Shaping a minibinder against SdhE

The surface this binder covers on SdhE, an FAD assembly factor from Roseobacteraceae, runs from a short loop across several helices to the protein's C-terminal tail. It mixes charged side chains with hydrophobic and aromatic ones. All structures and outcomes here are computed predictions, and experiments might show different effects on binding.

The target sequence is: MSESLEIRRKRLLMRSMRRGIREMDLMLGSYAGRVVPLMTERELDAYEDLLAENDRDLYQWAMCPAEAPPRFRRLIEEISNTFREHVTCF

The starting design, a 92-residue minibinder, is: SLEKEIDKLVKELAKAVKKMAKTGSSKDFDKVAKKIISAAKKLEKEDPKASDDLKFRALRVLFEAYNEYAGNPKVKAALKALKKQIFNIPFN

Structure prediction before any mutation:
């Protein structure tokens, strides 16, 4: 069973905005609303893999992108730049 | 509401950091930090998602403050200590 690109984008947007934790909804939703409509299928694959990670790790990486696994670092840096300004890792 | 209570604690934390940076006293910061840790631990049983939200929102205050008060060793030390305490609480 295949999923249309349009349906996939809606599903991943909902997964980004409905984590059930307000801070996570804000962090992921602010990024996803801007970029998911423009993502290629390959980019959606990478984003879907990222969304499968737990919220603790996602948040920690968003605050400290250098700690993100290499496979997620570019996405995490983009999310971090969208969500926060003037945050320093420590 | 629970959302309003979390919002109040997070705002108190931000104010306490500013006061510590201005006055050199961590008294209000230590008090608010204890409230946040206690609330997060209590929420772990009652509403785990709310506990995680409180912890994440507190962490955001710490990361922003660490950037803003880079030249203040006392503030940085206090922020590091609370960050460690928050991460020692289970996430769900």

The binder's third helix makes most of the contacts. Its F56 sits among target I21, E23, M24, D55, R56 and Y59, its R60 forms a salt bridge with target E23, and its F63, Y66 and N67 meet the tail. The fourth helix reaches target R56 and F90. Each variant is built on the current lead and compared with it, beginning with this design. Substitutions always refer to the binder.

The first variant combines L59M, L79M and F87W, and the prediction is essentially unchanged. Methionine at 59 only grazes target Y59, where leucine packed against it, while methionine at 79 stays on target F90. The tryptophan keeps the packing on target R56, adds a backbone hydrogen bond to it and reaches target Q60. Gains and losses may cancel, and the starting design stays.

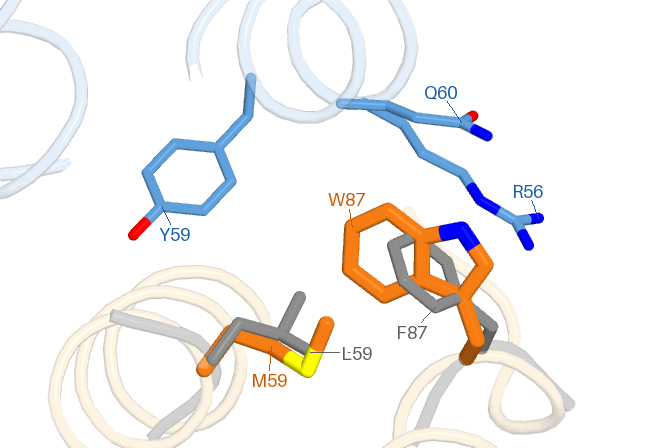
F87W and L59M near target R56, Y59 and Q60, with old side chains in gray, new ones in orange and target residues in blue. In every panel, a dashed line is a polar contact in that particular model; the text goes by what most predictions agree on, which may be fewer bonds.

P73E, in the fourth helix, comes out about level with the current lead. Replacing proline can steady a helix, but neither residue makes a lasting contact with the target here. The substitution is not kept.

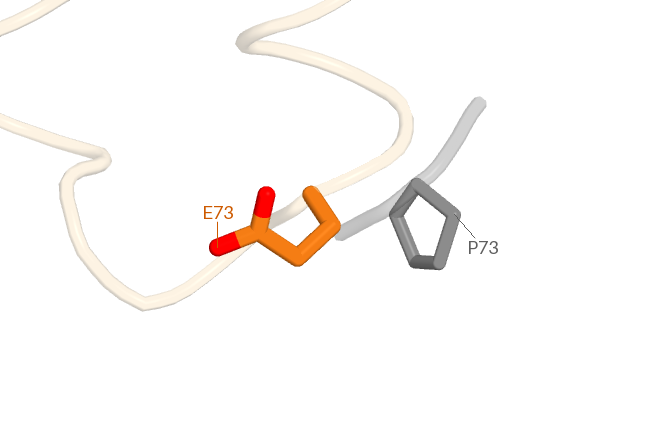
P73E, with no target residue near enough to be drawn.

Together, D52S, F56E and F87I are strongly disfavored by the calculation, which finds no reliable placement for the binder. In the current lead, D52 rests on target I21, F87 on target R56, and F56 in the patch around target M24 and Y59. Putting a carboxylate in place of that last ring, close to target E23 and D55, is a plausible cause, although the substitutions cannot be judged separately.

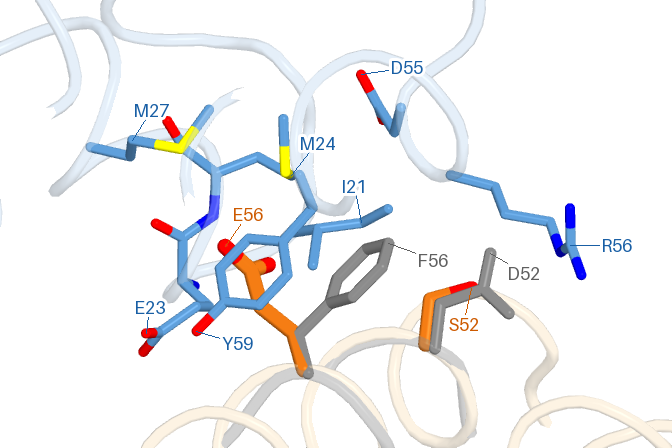
F56E and D52S laid onto the earlier design's pose, near target I21, E23, M24, D55 and Y59.

With Y66V, the modelled interface deteriorates. Valine packs against target T88 and F90 just as tyrosine does, so the contacts alone do not explain the result. It may cover less of the tail, and its beta-branched shape is generally less comfortable in a helix.

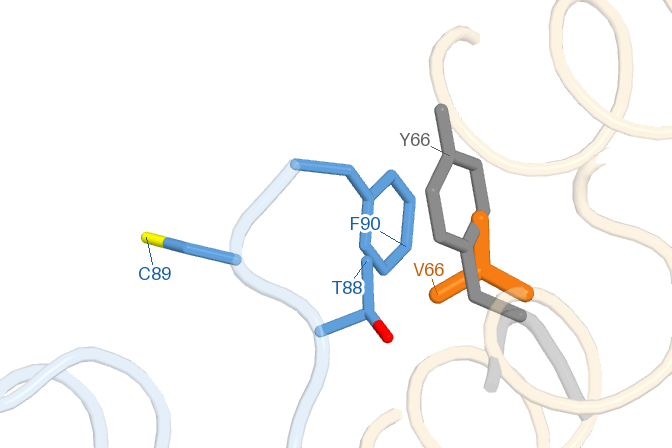
Y66V beside target T88, C89 and F90.

F63E is expected to reduce affinity sharply. The phenylalanine lies against target M63, C64, V87, C89 and F90, a largely nonpolar group. Glutamate retains only F90 from that set and forms a salt bridge with target R84. The new charge pair apparently cannot pay for the lost hydrophobic packing.

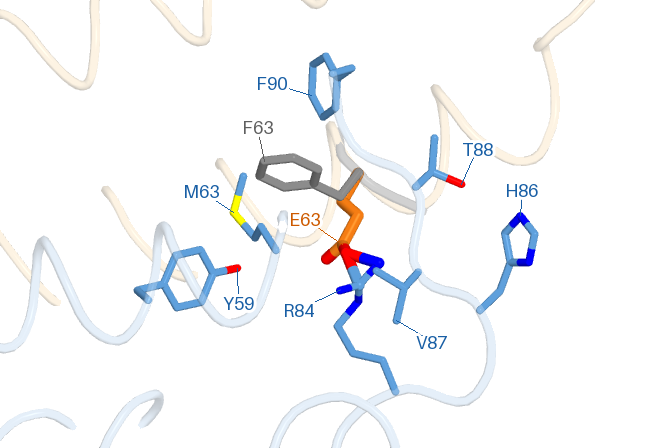
F63E among target M63, R84, V87 and F90.

R57Y comes out ahead in the prediction and becomes the current lead. The arginine, on the third helix, packs against target E23 but also brings its positive charge close to target R22. Tyrosine hardly reaches E23, which suggests that the benefit lies in removing repulsion. Nearby, binder D7 gains a salt bridge with target R22 and binder K49 a hydrogen bond to the backbone of target G20, while some packing on target I21 and R22 is lost.

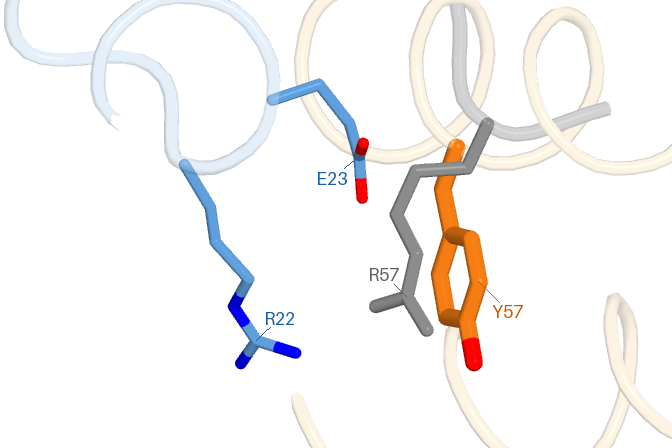
R57Y next to target R22 and E23.

On this new background, N67E falls far behind in the prediction. Asparagine hydrogen-bonds to target T88. Glutamate does too, and adds a bond to that residue's backbone and packing on target H86, so its own contacts do not account for the drop. Partly burying a charge may be costly. Elsewhere, binder K49 loses its bond to target G20 and binder F87 leaves target M63.

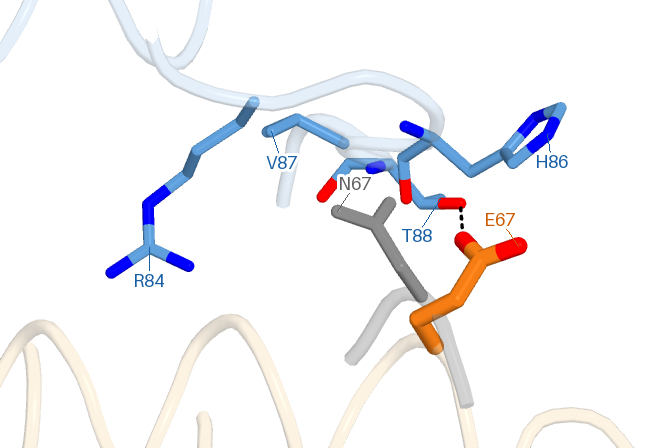
N67E alongside target H86, V87 and T88.

The next variant carries D7N, F63H and K83R, and the modelled interface deteriorates badly. Asparagine at 7 gives up the salt bridge with target R22. Histidine at 63 keeps target M63 and F90 and bonds to the backbone of target T88, but loses target F83 and R84. Arginine at 83 still lies on target F90, without lysine's hydrogen bonds to that residue's backbone and to target Q60. The blame cannot be assigned, though a cost for polarity at 63 would agree with F63E.

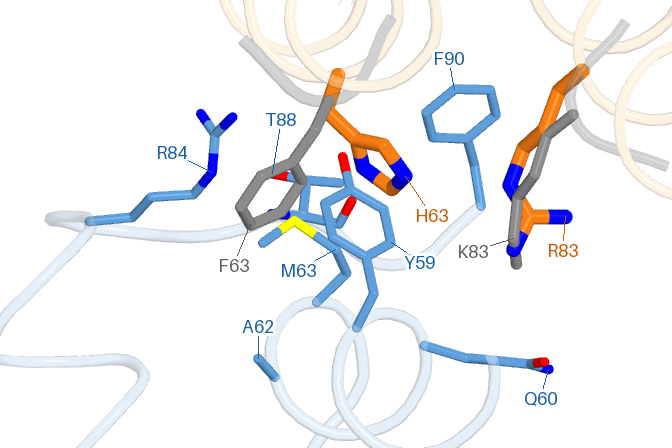
F63H and K83R near target Q60, M63, R84, T88 and F90.

Y66V, now made in the design carrying Y57, is expected to hurt a great deal. Here tyrosine touches target F90, while valine touches both T88 and F90, so again its contacts offer little explanation. The same substitution has now been disfavored on two backgrounds, which suggests that the ring's size or its better fit to a helix matters.

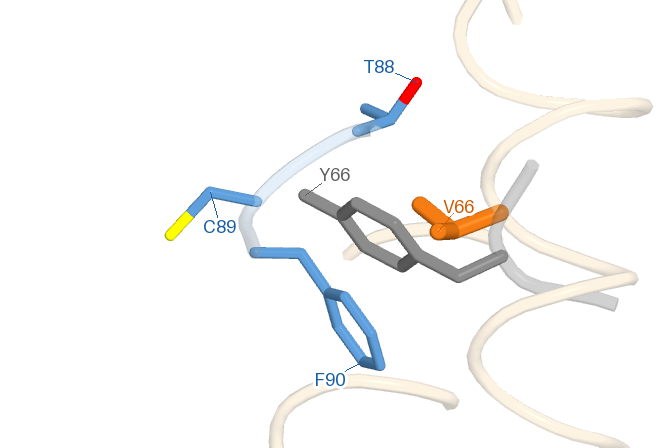
Y66V with target T88, C89 and F90.

The calculation heavily disfavors the combination of L59Q, R60Y and F87K, and yields no trustworthy bound arrangement. In the current lead, L59 packs against target Y59, R60 pairs with target E23, and F87 lies across target R56, Q60 and M63. The variant removes the charge needed for that pair and makes two hydrophobic positions polar, one of them positive beside a target arginine. Any of these could contribute.

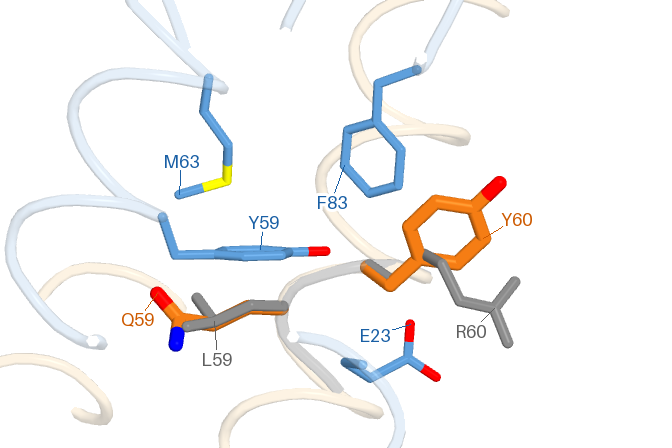
R60Y and L59Q superimposed on the earlier design's pose, with target E23, Y59, M63 and F83.

A variant with K49N, D53E and F91Q comes out far behind in the prediction. Its position on the target is too uncertain for new contacts to be read. Beforehand, binder K49 and D53 hydrogen-bond to the backbone of target G20 and R22 respectively, and F91, in the binder's closing loop, leans on target R56. Disturbing both regions at once may be more than the interface tolerates.

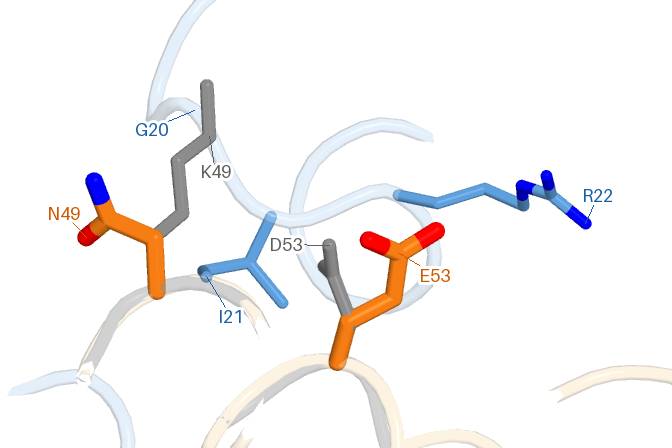
K49N and D53E placed on the earlier design's pose, by target G20, I21 and R22.

D53E alone is expected to enhance affinity, and it joins R57Y in the current lead. Glutamate preserves the hydrogen bond to the backbone of target R22 and adds packing against target I21, probably thanks to its extra methylene group. Binder R60 also reaches target F83, while the salt bridge from binder D7 disappears. The previous result therefore seems to stem from K49N, F91Q or the combination. A useful substitution can be hidden by the company it keeps.

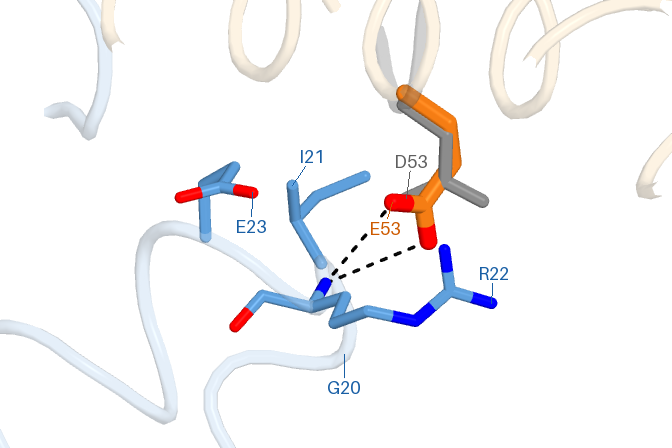
D53E beside target G20, I21, R22 and E23.

Introducing tyrosines through D52Y, F56Y and K83Y is expected to hurt severely, and no dependable complex emerges. The original residues contact target I21 (from 52), the patch around target M24 and Y59 (from 56), and target M63 and F90 (from 83). The site around binder F56 may have no room for even a hydroxyl, but the two other new rings could equally be responsible.

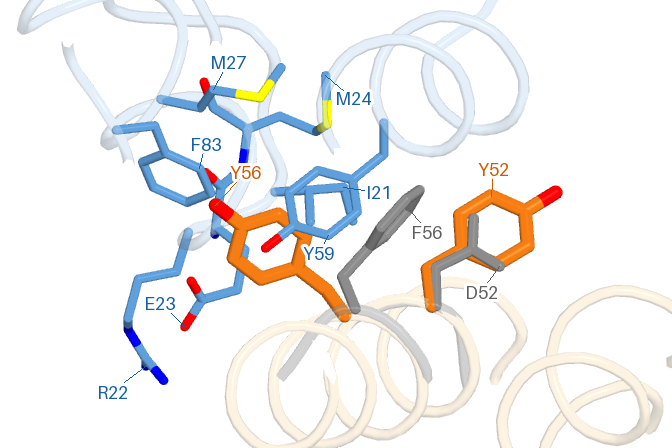
F56Y and D52Y overlaid on the earlier design's pose, near target I21, E23, M24 and Y59.

L62I is disfavored by the calculation. Both isomers pack against target F90, but the surroundings shift: binder L79 loses target F90, binder F87 loses target M63, and binder F63 trades target R84 for Y59. Moving the side chain's branch closer to the backbone may unsettle how the third and fourth helices enclose the tail.

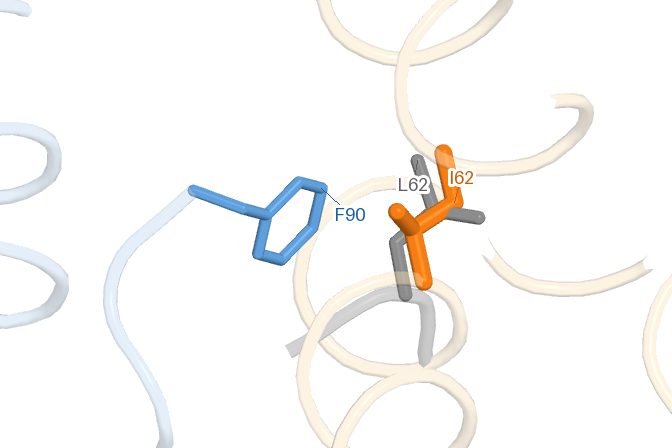
L62I against target F90.

With P48G, E64D and G71E, the modelled interface improves, and all three are carried forward. Positions 48 and 71 have no persistent target contact before or after. Glutamate at 64 has none either, whereas the shorter aspartate forms a salt bridge with target R84. That pair is the most visible explanation, but E64D is not tested alone, and the others could act through the binder's own shape.

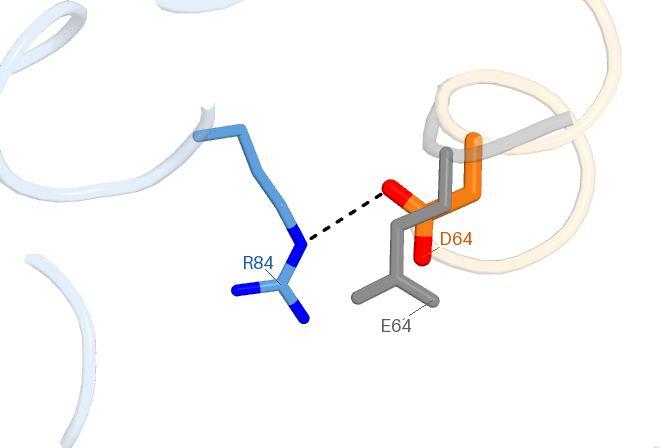
E64D with target R84.

D64W puts the design far behind in the prediction. Tryptophan gives up the salt bridge with target R84 and finds no stable contact in its place. Binder R60 also parts from R84, losing packing along with a close approach of like charges, and a new salt bridge from binder E3 to target R22 does not compensate. This supports a role for aspartate, though the bulk of tryptophan may carry its own cost.

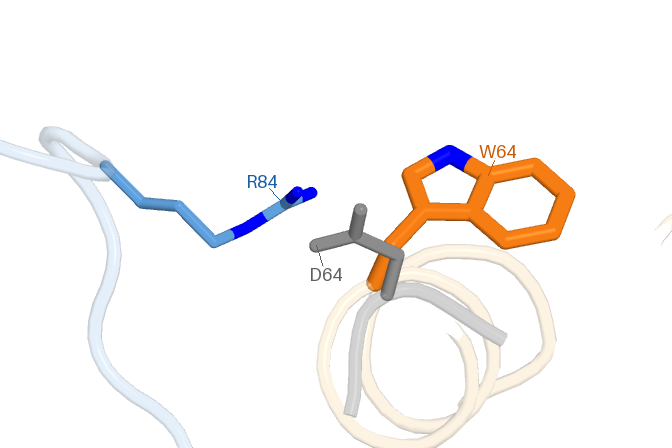
D64W near target R84.

The best design overall carries P48G, D53E, R57Y, E64D and G71E. It comes out far ahead of the start in the prediction, and its interface is modelled with confidence.

Its sequence is: SLEKEIDKLVKELAKAVKKMAKTGSSKDFDKVAKKIISAAKKLEKEDGKASDELKFYALRVLFDAYNEYAENPKVKAALKALKKQIFNIPFN

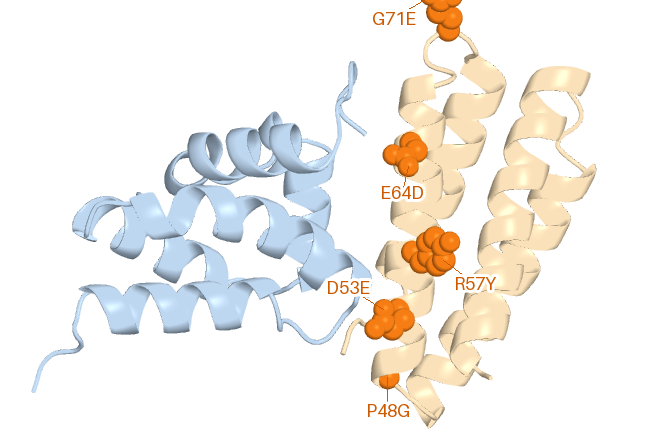
The whole final complex, with the target in pale blue, the binder in pale orange and side chains that differ from the start as orange spheres.

The predictions favor a binder that lays a helix across SdhE with two hydrophobic anchors: F56 among target I21, M24 and Y59, and F63 against target M63 and F90. The evidence is direct for 63, while 56 changes only alongside other positions. Around target F90, the favored design places L62, Y66, L79, K80 and K83, with a neutral N67 hydrogen-bonding to target T88. Binder L59 covers target Y59, and aromatic residues at 87 and 91 cover target R56.

Among the charged positions, the calculation favors glutamate at 53, reaching target I21 and the backbone of R22, and appears to favor aspartate at 64 opposite target R84. Binder R60 remains paired with target E23, and neutral tyrosine is preferred to arginine at 57, beside target R22. The things to avoid, as far as these predictions go, are glutamate at 63 or 67, the beta-branched replacements at 62 and 66, tryptophan at 64 and, more tentatively, added polarity at 56.